# Nanobody edits against a Paenibacillaceae endonuclease/exonuclease/phosphatase

Target sequence: MNVITMTFNLRVNVDSDGSNAWPHRKHRAAAVITDASPDLFGTQEGSGAMLRDLDEALPEYGRIGTGRMGQGDRDGEHCAIYYKQADFSILQEGQFWLSETPEKPGSLGWDGSYPRICTWGLFQSTKDTGVRFYVVNTHFDHMGAVARQESAKLILDHIQRLRKEEALPVILMGDLNAGPGEAEIAILREALQDAYELLDEPAGRTFHDFKGGLEGEPIDYIFTTHDVEMVETIIYRDTYDGAYPSDHYPVSMKWRAASV

Starting nanobody, numbered sequentially: EVQLVESGGGLVQPGGSLRLSCAASGFTIRRTYMAWFRQAPGKEREFVAESSWYGSLHYGASVVGRFTMSRDDSKNTVYLQMNSLRAEDTAVYYCAAAILTSLGIFKVYWGQGTLVTVSS

The predicted pose of the binder on its target:
């Protein structure tokens, strides 16, 4: 079966964005998701309130994940995973912090400036129960280069543990806050396939600051384990009523899932 | 050329206060992530405080309630007010800036650091 997975940094809701603040663009965020119609998508920078707006606008999707601050607080930025509820069931889910103490909620890792999280789930198709796979969504620190490199290693270790439990395809997505030439991306590319390998031309920027444009380098990625048959990668650069859904372009990858 | 120059470090007794400055040149700090980090001998670099490019502030758990970061865009300078200093605050304090490049990615620049010693 074909599965479409998408990564989408929603851009946090801040008043300084003016006419691009979340209340003014949430319908555009929902519209690009509806148009792309991903089977699953990972978000970054969404607060609990923002995600409730998406839940209302996209009732066909369920979601997993909690905010990054811990302590039962559902506010703060999430790395949520949304999935089409009619098409997939969740068999397992989890969340850990990108830190020296991943099990400790709210822990700050290495030289990072914010608590960073990784959300994951084991999904099963309701139409073919032999189709199962892991989805992993994260958001790397923007300041700490050591934090990003150590986060890449931590996630690869987690993926290895998941695959030892059950050797299934893994889709990793997120805003990695790093260009293709940086060490943390090299660490991931050594172990995983990069969805950008499907493109005939360089991907170009994915962070565009609400201004659009093609030139530059991506910081939003989709990686897979080598047992994933990648089919197509799309970067969504459309506007809605002359404005962008976010300051990042969504990125999707279509892949073929085999029944076990 | 991007430069960050820290000043205001020195020797202080426990319970004392210091104010660090970081003068930036080669870019404007407006709409730039500005941060303070510190590194004690034999330890990894530790986050202290950040002012986001949209103006929000946050602090490391070890310093929250004792340290206050501020910025003065007209002087292109950020400050770290350190109160109720403890021996474990002894470190080299670094100013950092995450600046958006023409490639659409942020690049992080570091100052040379200023030494703070808290000892009785």
């Amino acid at each position: 079966m074909n599965v479409i997975t998408m990564t989408f940094n929603l851009r946090v809701n801040v008043d300084s964005d003016g006419s691009n603040a979340w209340p003014h663009r949430k319908h555009r965020a929902a519209a690009v998701i509806t148009d792309a119609s991903p089977d699953l998508f990972g978000t970054q920078e969404g607060s609990g309130a923002m995600l409730r707006d998406l839940d209302e606008a996209l009732p066909e999707y369920g979601r997993i994940g909690t905010g990054r601050m811990g302590q039962g607080d559902r506010d703060g930025e999430h790395c949520a995973i949304y999935y089409k509820q009619a098409d997939f069931s969740i068999l397992q889910e989890g969340q850990f912090w990108l830190s020296e103490t991943p099990e400790k909620p709210g822990s700050l890792g290495w030289d990072g400036s914010y608590p960073r999280i990784c959300t994951w789930g084991l999904f099963q198709s309701t139409k073919d129960t032999g189709v199962r796979f892991y989805v992993v969504n994260t958001h790397f620190d923007h300041m700490g280069a050591v934090a990003r490199q150590e986060s890449a290693k931590l996630i690869l270790d987690h993926i290895q543990r998941l695959r030892k439990e059950e050797a299934l395809p893994v889709i990793l997505m997120g805003d990695l806050n790093a260009g293709p030439g940086e060490a943390e991306i090299a660490i991931l590319r050594e172990a995983l396939q990069d969805a950008y390998e499907l493109l005939d031309e360089p991907a170009g920027r994915t962070f565009h600051d609400f201004k659009g444009g093609l030139e530059g380098e991506p910081i939003d990625y989709i990686f897979t384990t080598h047992d994933v048959e990648m089919v197509e990668t799309i970067i969504y650069r459309d506007t809605y009523d002359g404005a962008y859904p976010s300051d990042h372009y969504p990125v999707s990858m279509k892949w073929r899932a085999a029944s076990v | 050329e991007v430069q960050l120059v820290e000043s205001g470090g020195g020797l202080v007794q426990p319970g004392g206060s210091l104010r660090l400055s970081c003068a930036a040149s080669g870019f404007t700090i407006r709409r730039t992530y500005m941060a303070w980090f510190r590194q004690a001998p034999g330890k990894e670099r530790e986050f202290v405080a950040e002012s986001s490019w949209y103006g929000s502030l946050h602090y490391g758990a070890s310093v929250v309630g004792r340290f206050t970061m501020s910025r003065d865009d007209s002087k292109n300078t950020v400050y770290l007010q350190m109160n109720s200093l403890r021996a474990e605050d002894t470190a080299v304090y670094y100013c950092a800036a995450a600046i958006l490049t023409s490639l659409g990615i942020f690049k992080v620049y570091w100052g040379q650091g200023t030494l703070v010693t808290v000892s009785s």

All structures and effects of sequence changes are inferred computationally, not measured.

## 1. A96I

A96I is predicted to make the nanobody bind the target much worse. In CDR3, A96 only grazes target M143, and the variant yields no reliable pose. A larger, branched side chain may not fit at the base of this loop.

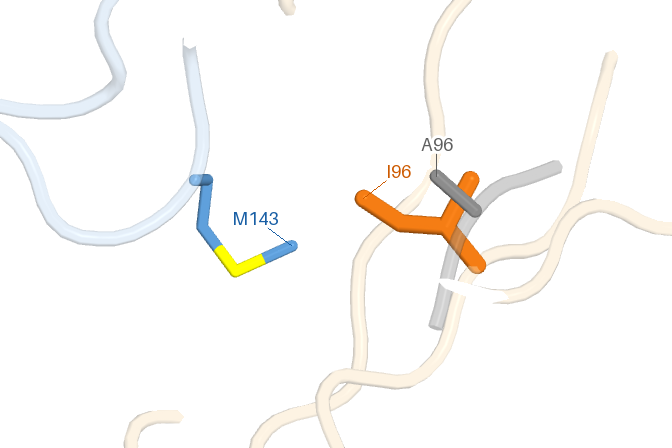
A96I near target M143, with the old side chain gray, the new one orange and target residues blue. These views use one predicted model apiece and draw its polar contacts as dashes; only those that persist from model to model count as bonds in the text.

## 2. S52N

Incorporating S52N is expected to boost affinity. CDR2 residue S52 has no consistent target contact, whereas N52 just reaches target Y114. The longer polar side chain plausibly bridges a small gap, although the contact is light. The edit enters the parent sequence.

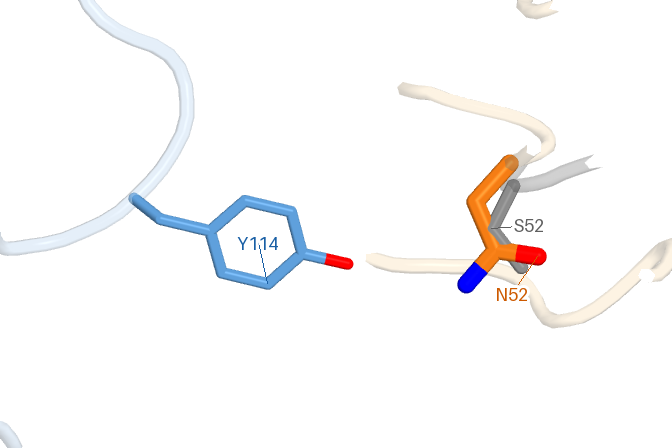
S52N beside target Y114.

## 3. V108F

V108F leaves the predicted hold on the target much looser than that of the parent sequence. V108 in CDR3 rests against target M143, and with phenylalanine the complex cannot be placed with confidence. The ring probably needs more room than this site offers.

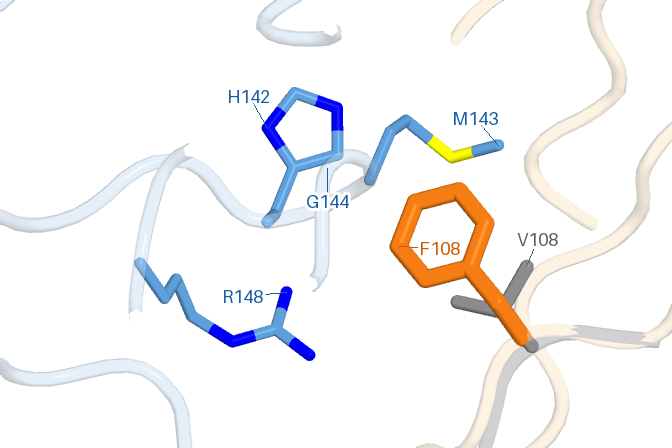
V108F overlaid on the earlier pose, with target H142, M143, G144 and R148.

## 4. Y33D+L103R

Grafting Y33D+L103R onto the parent sequence greatly improves its modelled grip. In CDR1, D33 retains the tyrosine's contact with target H142, offering the histidine a small hydrogen-bond acceptor. In CDR3, R103 keeps the contact with target G216 and the backbone hydrogen bond to E217, but no longer packs against E217.

Elsewhere, binder E50 meets target Y114, while binder W53 and R31 approach target R11, the latter pairing like charges. The contacts do not clearly explain so large a gain, and neither edit is isolated. Both are carried forward.

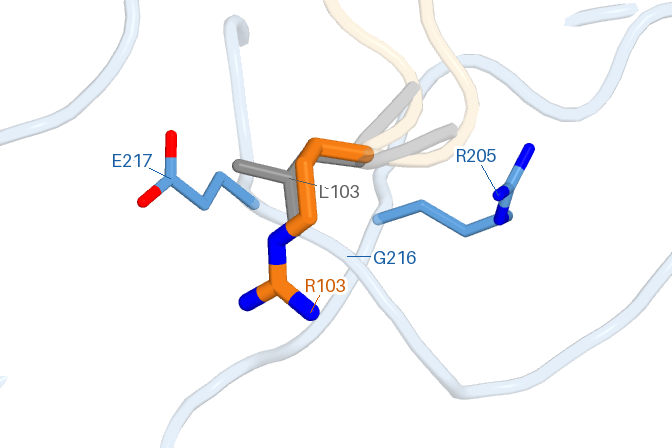
L103R with target R205, G216 and E217.

## 5. G104A+I105V

With G104A+I105V, predicted binding comes out about equal to that of the parent sequence. In CDR3, A104 trades glycine's faint contacts for packing against target R205, and V105 still meets target E217 and I219. Binder R103 gains contact with E217, but binder S102 loses its backbone hydrogen bond to R205. These changes may cancel, and the edits are not kept.

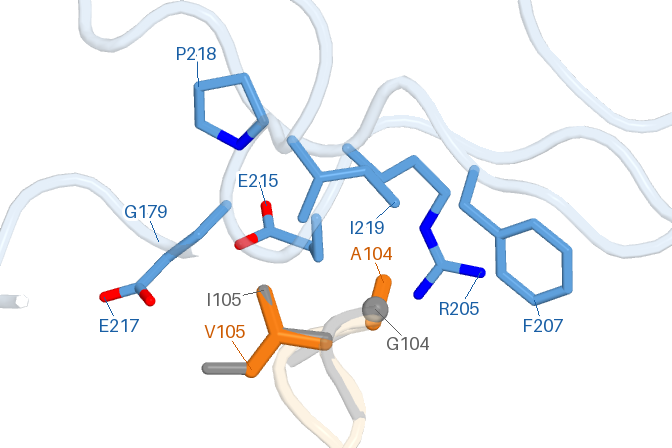
G104A+I105V among target R205, F207, E217 and I219.

## 6. E50M+A98N+L100I

E50M+A98N+L100I gives a binder predicted to be tighter than the parent sequence. In CDR2, M50 gives up glutamate's hydrogen bond to target H142 and lies against Y114, H142 and M143. In CDR3, A98 only brushes target M143, whereas N98 contacts both H142 and M143. I100 preserves leucine's contact with target F207, and binder F106 now reaches target I219.

Fuller packing around H142 and M143 is a plausible cause, though no single edit can be credited. All three join the parent sequence.

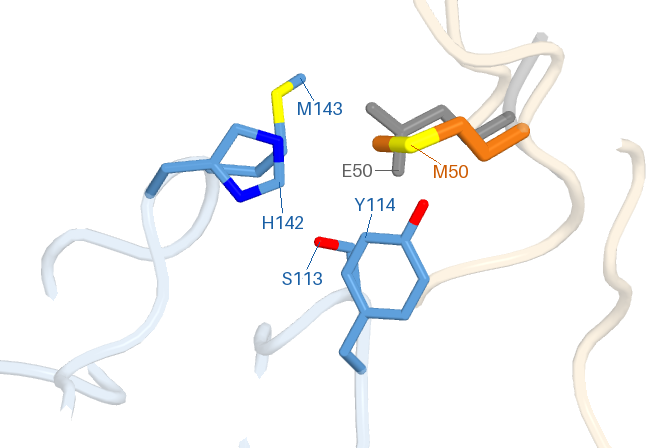
E50M with target S113, Y114, H142 and M143.

## 7. F106W

F106W makes no appreciable difference to predicted binding. In CDR3, phenylalanine contacts target F207 and I219, while tryptophan retains only F207. The larger ring appears tolerated without adding anything, so F106 stays.

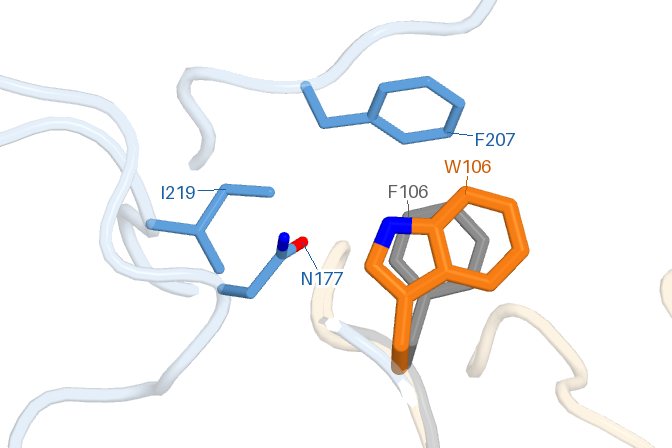
F106W near target N177, F207 and I219.

## 8. W53E+H58M

Incorporating W53E+H58M is expected to reduce affinity. In CDR2, E53 replaces tryptophan's packing against target R11 and V14 with a salt bridge to R11. M58 still touches target Y114, but its side chain cannot reproduce histidine's hydrogen bond to the target S113 backbone. Binder M50 loses Y114, while binder Y54 gains target V12. The new charge pair seemingly fails to offset the losses, and both edits are dropped.

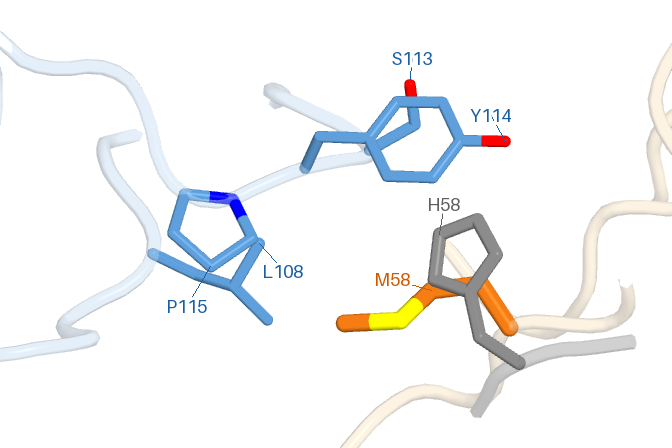
H58M with target L108, S113, Y114 and P115.

## 9. S56P+S102P

S56P+S102P leaves the computed hold looser than that of the parent sequence. Position 56 in CDR2 has no stable target contact before or after, and P102 in CDR3 preserves the backbone hydrogen bond to target R205. The changes lie elsewhere: binder R31 loses a salt bridge to target D17, and both R31 and W53 move away from target R11. Proline's backbone constraints may shift the loops. Neither edit is kept.

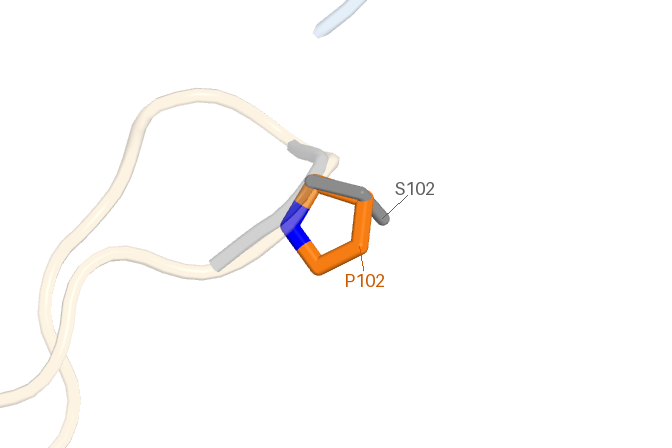
S102P, with no target residue near enough to be drawn.

## 10. H58V+V108G

Grafting H58V+V108G onto the parent sequence greatly loosens its predicted grip, and no dependable pose emerges. Valine cannot supply the hydrogen bond from H58 to target S113, and glycine removes the side chain that V108 sets against target M143. Either loss could be responsible.

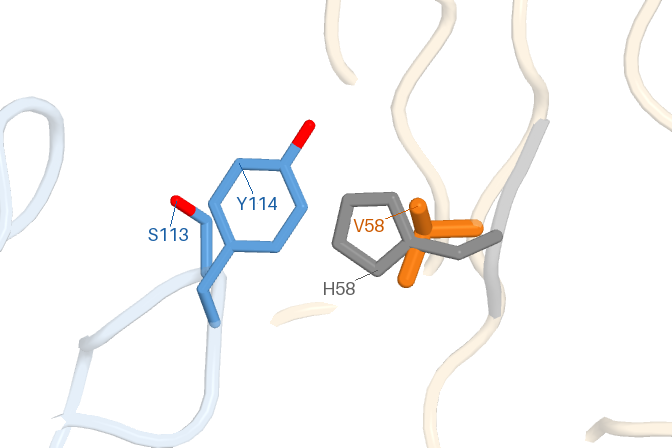
H58V overlaid on the earlier pose, with target S113 and Y114.

## 11. D33E+I100M+I105V

With D33E+I100M+I105V, modelled binding comes out weaker than for the parent sequence. E33 keeps aspartate's hydrogen bond to target H142, M100 stays on target F207, and V105 loses target G179 while retaining E217 and I219. Binder R103 gains packing and a salt bridge with E217. However, binder R31 leaves target R11 and D17, and binder N52 loses a hydrogen bond to target Y114.

Since I105V belongs to a neutral pair in step 5, the changes at 33 and 100 are likelier causes, though neither is isolated. None is retained.

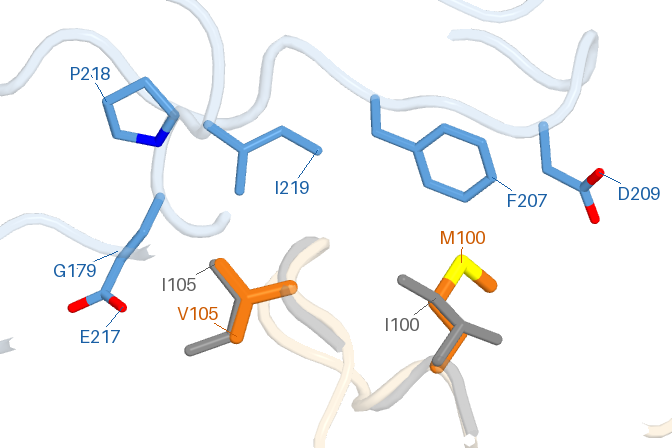
I100M+I105V with target G179, F207, E217 and I219.

## 12. I105T

I105T gives a binder predicted to be on par with the parent sequence. The smaller, polar threonine keeps target I219 but gives up G179 and E217, suggesting that those two contacts contribute little here. I105 remains.

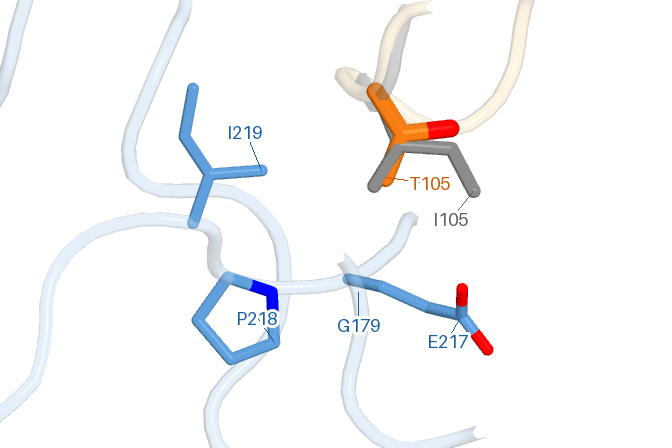
I105T with target G179, E217, P218 and I219.

## 13. Y54D

Y54D is predicted to make the nanobody bind worse. The CDR2 tyrosine lies against target V14, whereas aspartate only skims V14 and S16. Binder R31 also parts from target R11 and D17. A short, charged side chain is probably a poor partner for the nonpolar valine, and Y54 is retained.

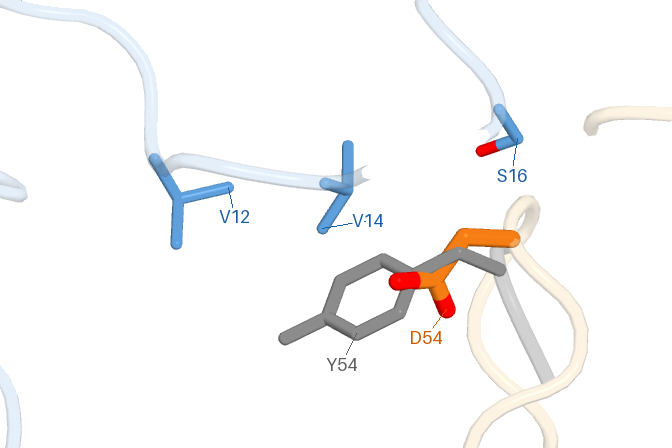
Y54D near target V12, V14 and S16.

## 14. N98R+I105L+V108R

Incorporating N98R+I105L+V108R is expected to reduce affinity sharply. Beforehand, N98 contacts target H142 and M143, V108 contacts M143, and I105 meets target G179, E217 and I219. The variant has no trustworthy pose. Two long, charged side chains may crowd the M143 patch, although the edits cannot be separated.

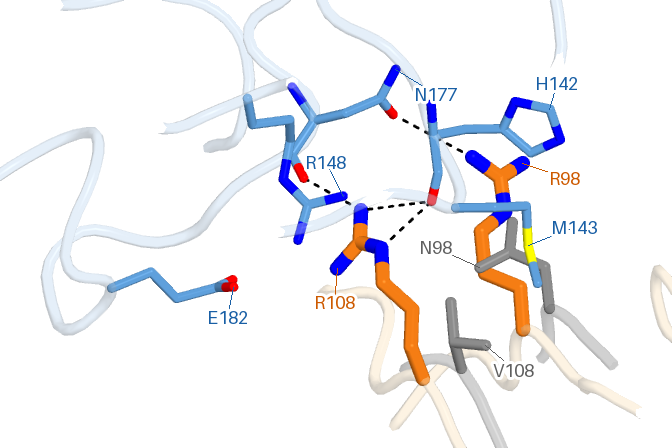
N98R+V108R with target H142, M143, R148 and E182.

## 15. N52K+Y54R

N52K+Y54R leaves the predicted hold looser than that of the parent sequence. K52 loses asparagine's hydrogen bond to target Y114 and scarcely reaches it. R54 abandons target V14 for packing and a backbone hydrogen bond with S16 and a salt bridge with D17, but sits near the like-charged R11.

Binder R31 loses D17 and, along with W53, leaves R11, while binder E44 approaches the like-charged target E100. The arginine may simply take over the salt bridge from R31 at the cost of aromatic packing. Neither edit is kept.

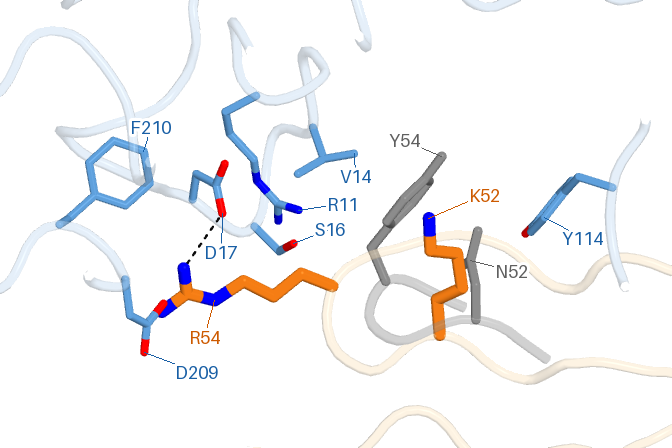
N52K+Y54R with target R11, V14, S16, D17 and Y114.

## The resulting design

The best design comes from step 6 and carries Y33D+E50M+S52N+A98N+L100I+L103R. It has a confidently modelled interface and is predicted to bind far better than the starting nanobody.

Final sequence: EVQLVESGGGLVQPGGSLRLSCAASGFTIRRTDMAWFRQAPGKEREFVAMSNWYGSLHYGASVVGRFTMSRDDSKNTVYLQMNSLRAEDTAVYYCAANIITSRGIFKVYWGQGTLVTVSS

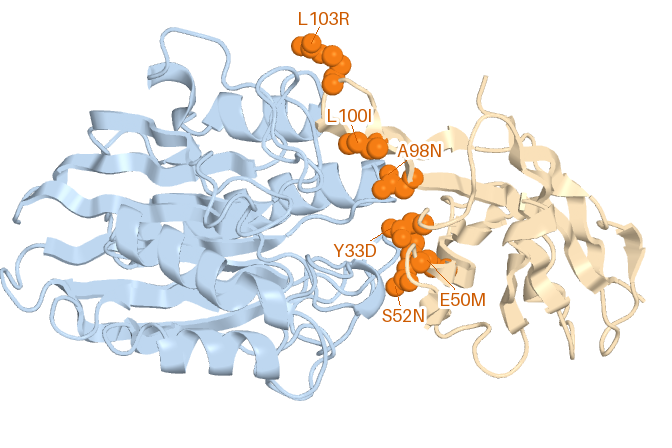
The final complex, with the target pale blue, the binder pale orange and side chains that differ from the start as orange spheres.

## What the predictions favor

Around target H142 and M143, the predictions favor close, mostly uncharged packing from binder F37, M50, N98 and V108, with D33 hydrogen-bonding to H142. Target S113 and Y114 suit the polar side chains of binder H58 and N52. Target R11 and V14 suit the aromatic W53 and Y54, alongside a salt bridge from binder R31 to target D17.

In CDR3, hydrophobic I100 and F106 cover target F207, while S102 and R103 make backbone hydrogen bonds to target R205 and E217. Positions 105 and 106 tolerate some variation without predicted gain.

The changes to avoid are extra bulk at binder positions 96 and 108 and charge at 54. Variants that replace H58, add arginines beside target M143 or put prolines at 56 and 102 also fare worse, though these are seen only in combination. New salt bridges bring no predicted benefit in variants that also lose existing packing or hydrogen bonds.